Client: The site on this N-acetyltransferase mixes small hydrophobic side chains and exposed backbone with charged groups. How can a nanobody cover the greasy parts while giving the polar ones partners to replace water?

The target sequence is: MDDVFVHPSADVEDGAAVGAGTKVWHLAHVRSSARVGAGCVIGRNVYVDAGAVVGDRVKIQNNVSVYQGVTIEDEVFVGPCAVFTNDFRPRAQNPTWEITPTLVRRGASIGANATLVCGITVGEYAMVAAGSVVTRDVAPYQLVAGNPARPRGWVDAGGEVVSRDPATPPTGH

The starting nanobody is: QVQLQESGGGLVQAGGSLRLSCAASGSTSGIYLMGWYRQAPGKQREFVAISVVKYTFYAGSVKGRFTISRDNAKNTVYLQMNSLEPEDTAVYYCNVVYNGDAYWGQGTQVTVSA

Consultant: That depends on where each side chain lands. All the structures and outcomes here are computed, not measured. Numbering runs sequentially along each chain, without an antibody scheme, and each round is compared with the parent, the best design so far.

Client: True or false: asparagine in place of Leu33, alanine in place of Gly100, leucine in place of Asp101 and aspartate in place of Ala102 change binding very little.

Consultant: False; predicted binding deteriorates. Leu33 in CDR1 rests on target Gly51, while the other three, in CDR3, only graze the target. The variant has no reliable pose to explain the loss.

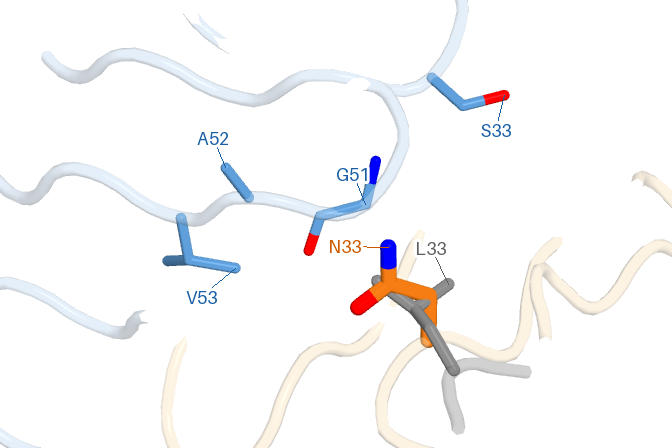
Asparagine in place of Leu33 near target Ser33, Gly51 and Val53, with the old side chain gray, the new orange and the target blue. Throughout, dashed lines are the polar contacts of just the one model drawn; some don't hold up in repeat predictions, and the text doesn't count them.

Client: Is binding weaker with asparagine in place of both Leu33 and Val97, phenylalanine in place of Val52 and tyrosine in place of Asn95?

Consultant: Yes, it is predicted to be weaker. In the parent's CDR3, Asn95 hydrogen-bonds to target Ser33, and Val97 covers target Ala50, Gly51 and Gln68. Added bulk and polarity may spoil that fit, but the variant cannot be placed confidently.

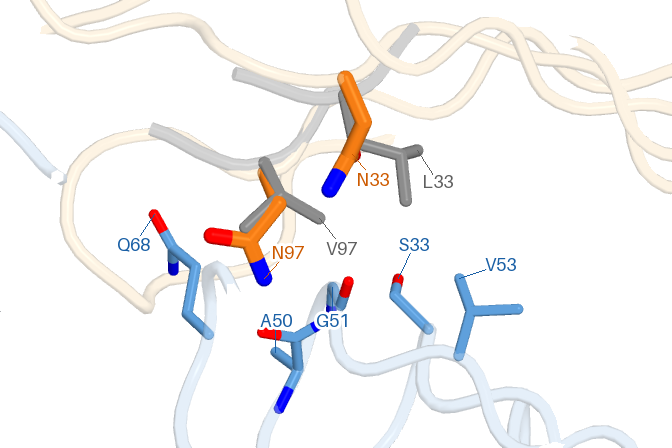
Asparagine in place of Val97 and Leu33, laid onto the parent's pose near target Ala50, Gly51 and Gln68.

Client: Predict the effect of aspartate in place of Phe57.

Consultant: Complex formation is predicted to be favoured, and this becomes the parent. This CDR2 position trades packing against target Val53 and Thr71 for a salt bridge with target Arg35, suggesting that the charge pair is worth more than the ring. Binder Tyr55 also shifts from target Leu103 to Val53.

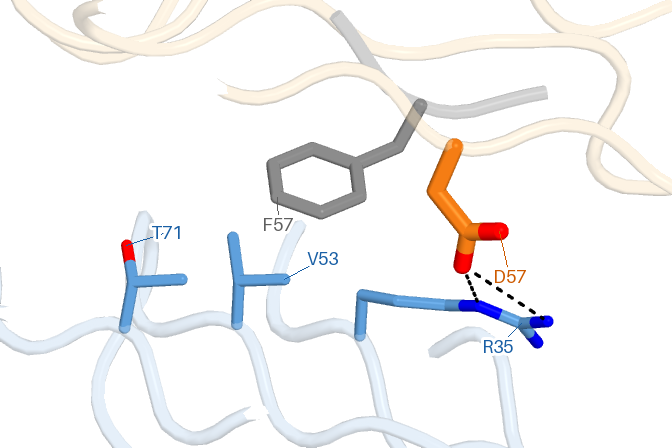
Aspartate in place of Phe57 near target Arg35, Val53 and Thr71.

Client: Verdict on arginine in place of Tyr98 and serine in place of Gly100?

Consultant: Beneficial in the prediction, and both carry forward. Ser100 keeps glycine's backbone hydrogen bond to target Arg31, adds another to target Gln68 and hydrogen-bonds to target Asp49. Position 98 only brushes Gln68 either way, so serine seems the likelier contributor, though it is not tested alone.

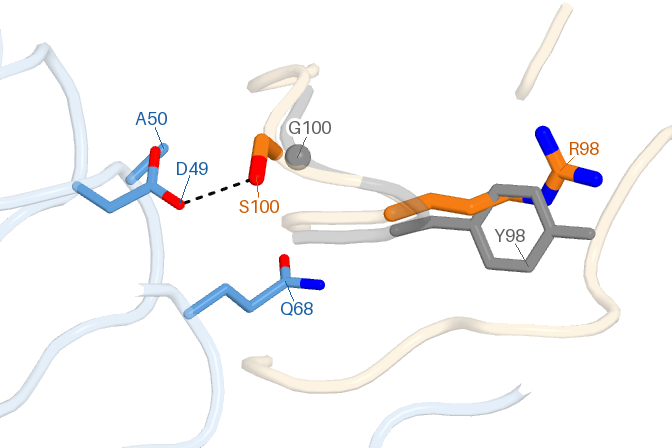
Serine in place of Gly100 and arginine in place of Tyr98 near target Asp49 and Gln68.

Client: True or false: serine in place of Leu33, asparagine in place of Tyr55, glutamine in place of Asn99 and arginine in place of Ser100 make little difference.

Consultant: False; modelled binding worsens. Arg100 forms a salt bridge with target Asp49, but sits near the like charge of target Arg31 and loses the backbone bond to Gln68. Packing also thins at binder positions 33 and 55, so the cost may be shared.

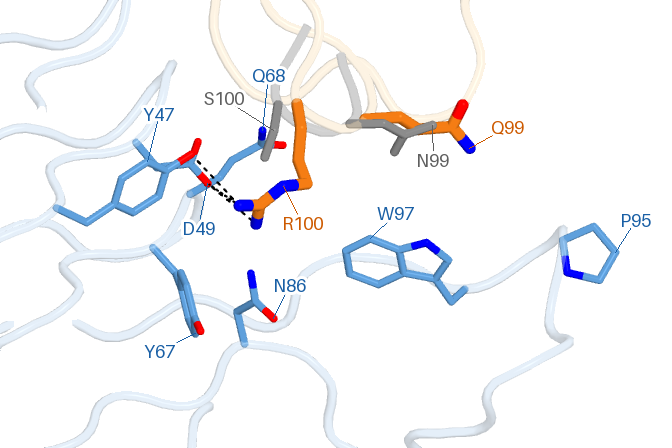
Arginine in place of Ser100 and glutamine in place of Asn99 near target Tyr47, Asp49 and Gln68.

Client: Does phenylalanine in place of Ser29 weaken binding?

Consultant: Yes, in the prediction. Neither residue makes steady contact, so the effect looks indirect. Nearby in CDR1, Tyr32 loses its packing and hydrogen bond with target Gly69, and new contacts elsewhere apparently fail to compensate.

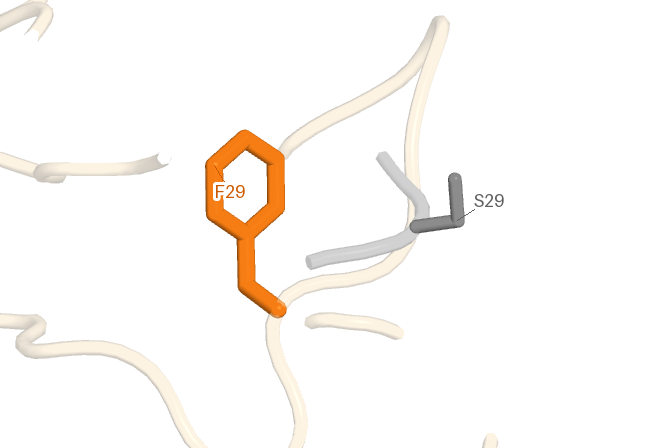
Phenylalanine in place of Ser29, with the parent laid onto the new pose and no target residue close enough to draw.

Client: Predict the outcome of proline in place of binder Val53, isoleucine in place of both Lys54 and Thr56, and glutamate in place of Asp101.

Consultant: Complex formation is predicted to be strongly favoured, and all four enter the parent. Unlike the lysine, Ile54 settles against target Pro101 and Leu103, a hydrophobic patch suited to its branched side chain. Binder Tyr55 also reaches Leu103, and Ala102 meets target Ser32. Pro53 and Ile56 make no lasting contact but may shape CDR2, while Glu101 grazes target Arg31. The credit belongs to the group.

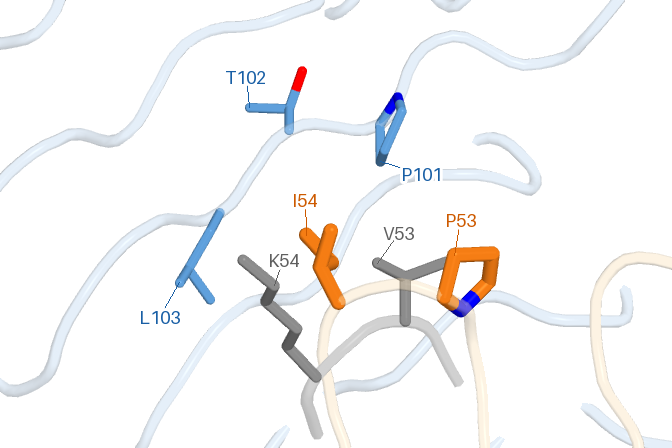
Isoleucine in place of Lys54 and proline in place of Val53 near target Pro101 and Leu103.

Client: Verdict on histidine in place of Tyr32?

Consultant: Highly detrimental to predicted binding. Histidine still lies against target Gln68, Gly69 and Ile99 but loses the hydrogen bond to the Gly69 backbone, plausibly because it lacks tyrosine's reach. Binder Tyr55 also leaves target Leu103.

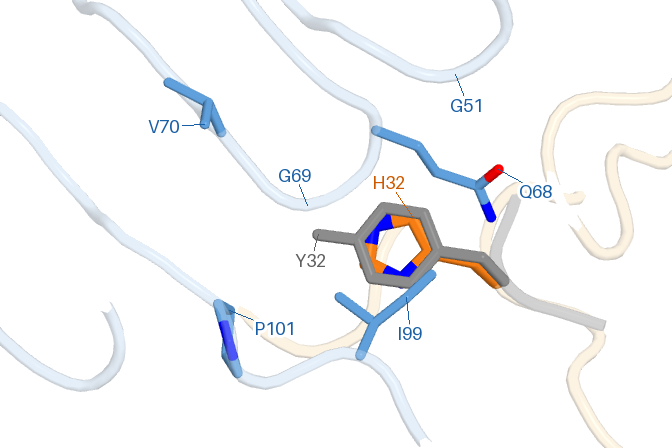
Histidine in place of Tyr32 near target Gln68, Gly69 and Ile99.

Client: True or false: leucine in place of Arg98 and threonine in place of Ser100 hardly alter binding.

Consultant: False; computed binding declines. Threonine keeps both backbone bonds but presses against target Asp49 without serine's hydrogen bond, perhaps because its methyl group redirects the hydroxyl. Leu98 loses a faint contact with target Gln68 and may contribute too.

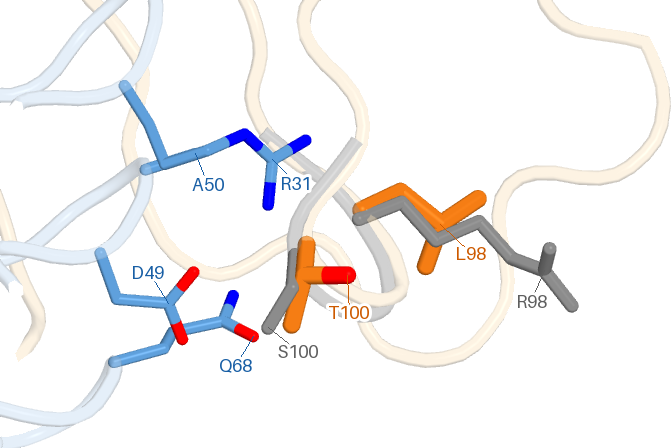
Threonine in place of Ser100 and leucine in place of Arg98 near target Arg31, Asp49 and Gln68.

Client: Is the binder weaker with leucine in place of Tyr55, glutamate in place of Asp57, threonine in place of Arg98 and alanine in place of Ser100?

Consultant: Yes, far weaker as modelled. Glu57 preserves the salt bridge to target Arg35, but Ala100 loses the hydrogen bonds to target Arg31, Asp49 and Gln68. Leu55 makes only light contact, and Ile54 slips off target Pro101, so both loops may share the cost.

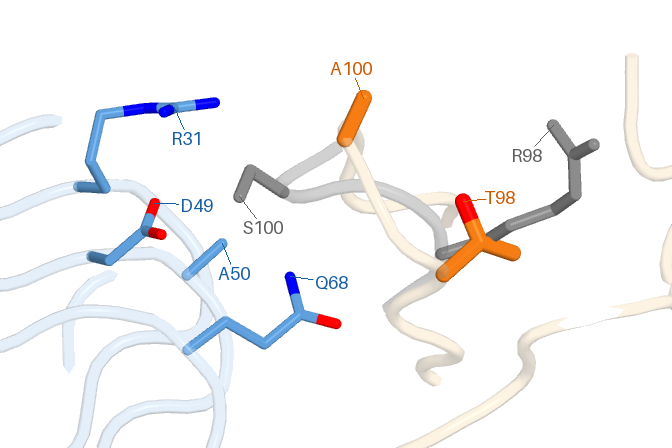
Alanine in place of Ser100 and threonine in place of Arg98 near target Arg31, Asp49 and Gln68.

Client: Predict the effect of arginine in place of Leu33, threonine in place of Tyr55, phenylalanine in place of Asp57 and glycine in place of Ser100.

Consultant: Complex formation is predicted to be strongly disfavoured. The side chains that pair with target Arg35 and Asp49 are gone, and a charge replaces the leucine over target Gly51. Without a dependable pose, these remain possible causes.

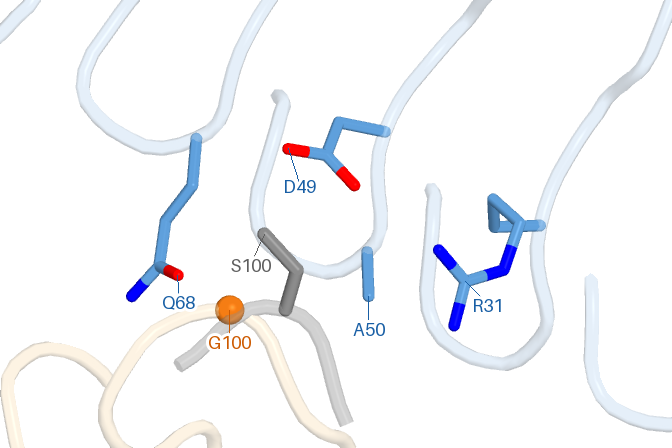
Glycine in place of Ser100 near target Arg31, Asp49 and Gln68.

Client: Verdict on methionine in place of both Leu33 and Asp57, phenylalanine in place of Val97 and valine in place of Ala102?

Consultant: Very detrimental, by prediction. Methionine cannot form the salt bridge, and phenylalanine may crowd target Ala50 and Gly51, where valine fits. The variant's placement is too uncertain to confirm either idea.

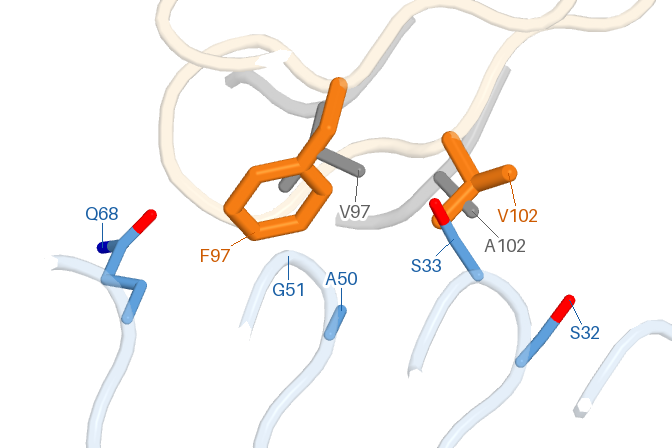
Phenylalanine in place of Val97 and valine in place of Ala102 near target Ser32, Ala50 and Gly51.

Client: True or false: tyrosine in place of Leu33 and tryptophan in place of Asp57 change little.

Consultant: False; predicted binding falls sharply. Tryptophan spreads across target Arg35, Val53, Gly55 and Thr71 but forfeits the salt bridge, while Tyr33 adds contact with target Ser33. In the framework, Tyr37 loses its hydrogen bond to target Gly15, and Phe47 leaves target Ala17 and Arg35. The larger rings may displace their neighbours.

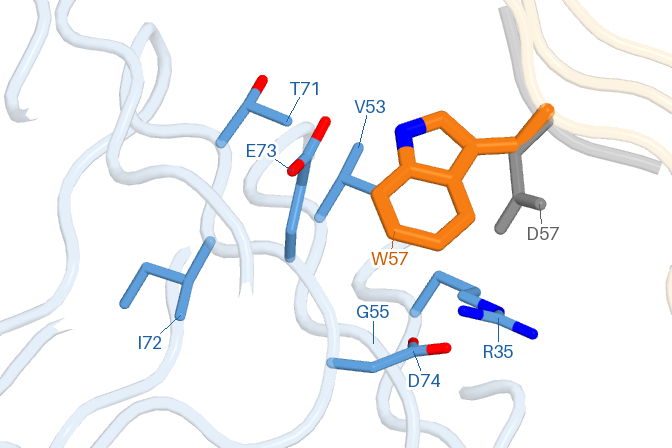
Tryptophan in place of Asp57 near target Arg35, Val53 and Thr71.

Client: Does tyrosine in place of Leu33 alone weaken binding?

Consultant: Yes, weaker binding is expected. Tyrosine keeps contact with target Gly51, reaches target Val53 and hydrogen-bonds to the backbone of target Ser33. Yet binder Ile50 and Tyr55 lose target Arg35 and Leu103, respectively. The milder decline suggests that tryptophan adds its own penalty in the previous round.

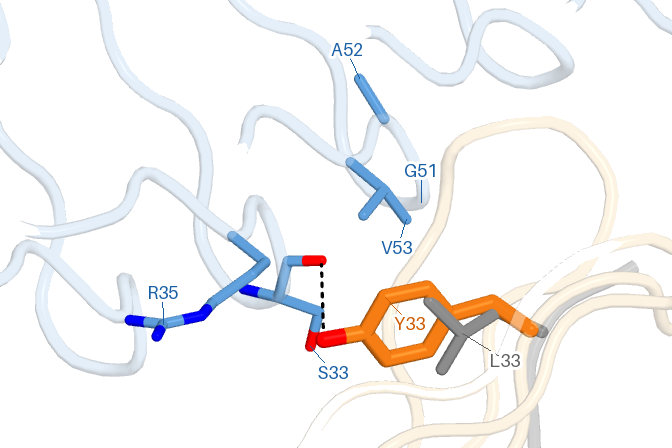
Tyrosine in place of Leu33 near target Ser33, Gly51 and Val53.

Client: Predict the outcome of leucine in place of Tyr32, threonine in place of Ile54, arginine in place of Ser100 and valine in place of Ala102.

Consultant: Complex formation is predicted to be heavily disfavoured. Leu32 retains only target Ile99, losing the Gly69 bond, and Thr54 largely gives up the hydrophobic patch. Val102 shifts from target Ser32 to Ser33. A salt bridge from Arg100 to target Asp49 does not rescue the combination.

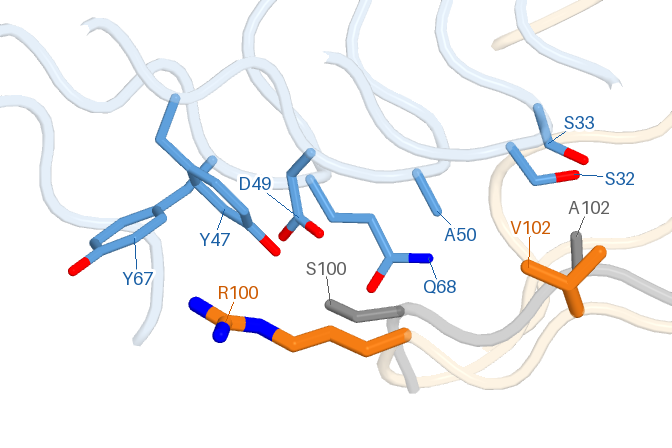
Arginine in place of Ser100 and valine in place of Ala102 near target Ser33, Asp49 and Gln68.

Client: Verdict on lysine in place of Tyr32 and valine in place of Tyr55?

Consultant: Strongly detrimental as computed. Lysine finds a salt bridge with target Glu98 but abandons tyrosine's packing and backbone bond. Val55 keeps only target Thr71. The histidine result at position 32 makes that position a suspect, though the two substitutions are not separated.

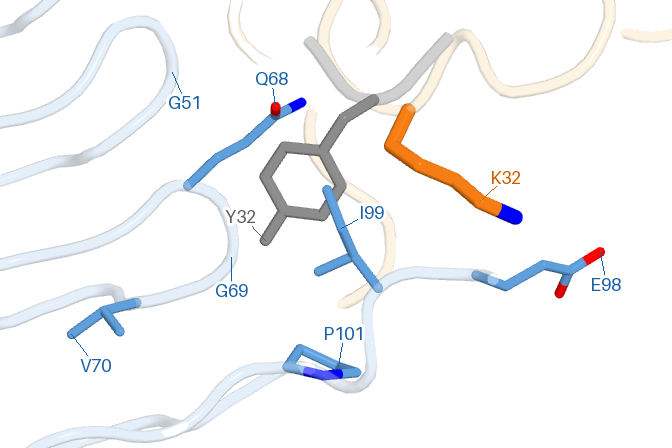
Lysine in place of Tyr32 near target Gly69, Glu98 and Ile99.

Client: True or false: histidine in place of Tyr55 changes binding very little.

Consultant: True in the prediction, and the parent stays. Tyrosine touches target Val53, Thr71, Glu73 and Leu103, whereas histidine keeps just Thr71. The contacts do not explain why that costs so little.

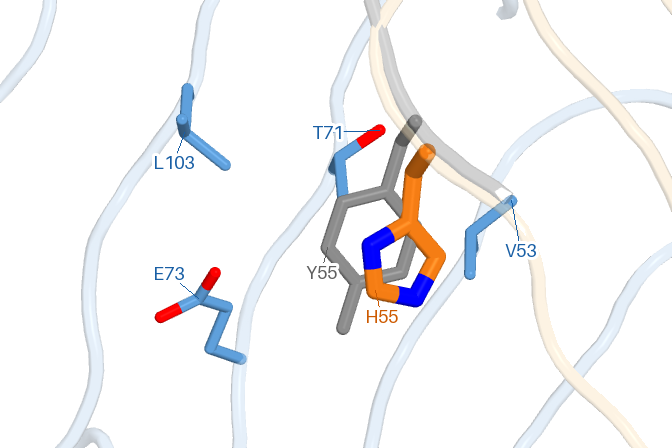
Histidine in place of Tyr55 near target Val53, Thr71, Glu73 and Leu103.

Client: Which design is best overall?

Consultant: The one from round seven, carrying Pro53, Ile54, Ile56, Asp57, Arg98, Ser100 and Glu101. It is predicted to bind far better than the start, with a confidently modelled interface.

Its sequence is: QVQLQESGGGLVQAGGSLRLSCAASGSTSGIYLMGWYRQAPGKQREFVAISVPIYIDYAGSVKGRFTISRDNAKNTVYLQMNSLEPEDTAVYYCNVVRNSEAYWGQGTQVTVSA

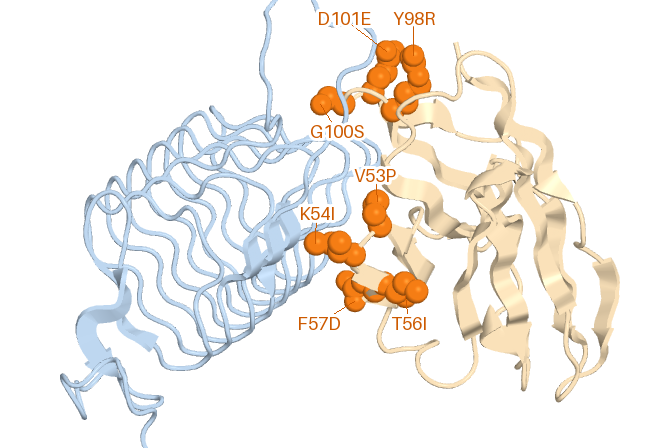
The whole final complex, with the target pale blue, the binder pale orange and side chains that differ from the start as orange spheres.

Client: What does this target want from a binder?

Consultant: The predictions favor well-placed polar partners amid compact packing. Single substitutions support tyrosine at binder position 32, bonding to the backbone of target Gly69, and aspartate at 57, pairing with target Arg35. Grouped substitutions point to serine at 100 beside target Asp49 and a hydrophobic residue at 54 over target Pro101 and Leu103. Position 55 accepts tyrosine or histidine.

They also favor keeping binder Leu33 and Val97 over target Gly51, with Asn95 and the framework's Tyr37, Phe47 and Trp104 in place, though their individual contributions are mostly untested. They discourage bulky rings at 29, 33 and 57, and trading an existing hydrogen bond or salt bridge merely to touch more surface.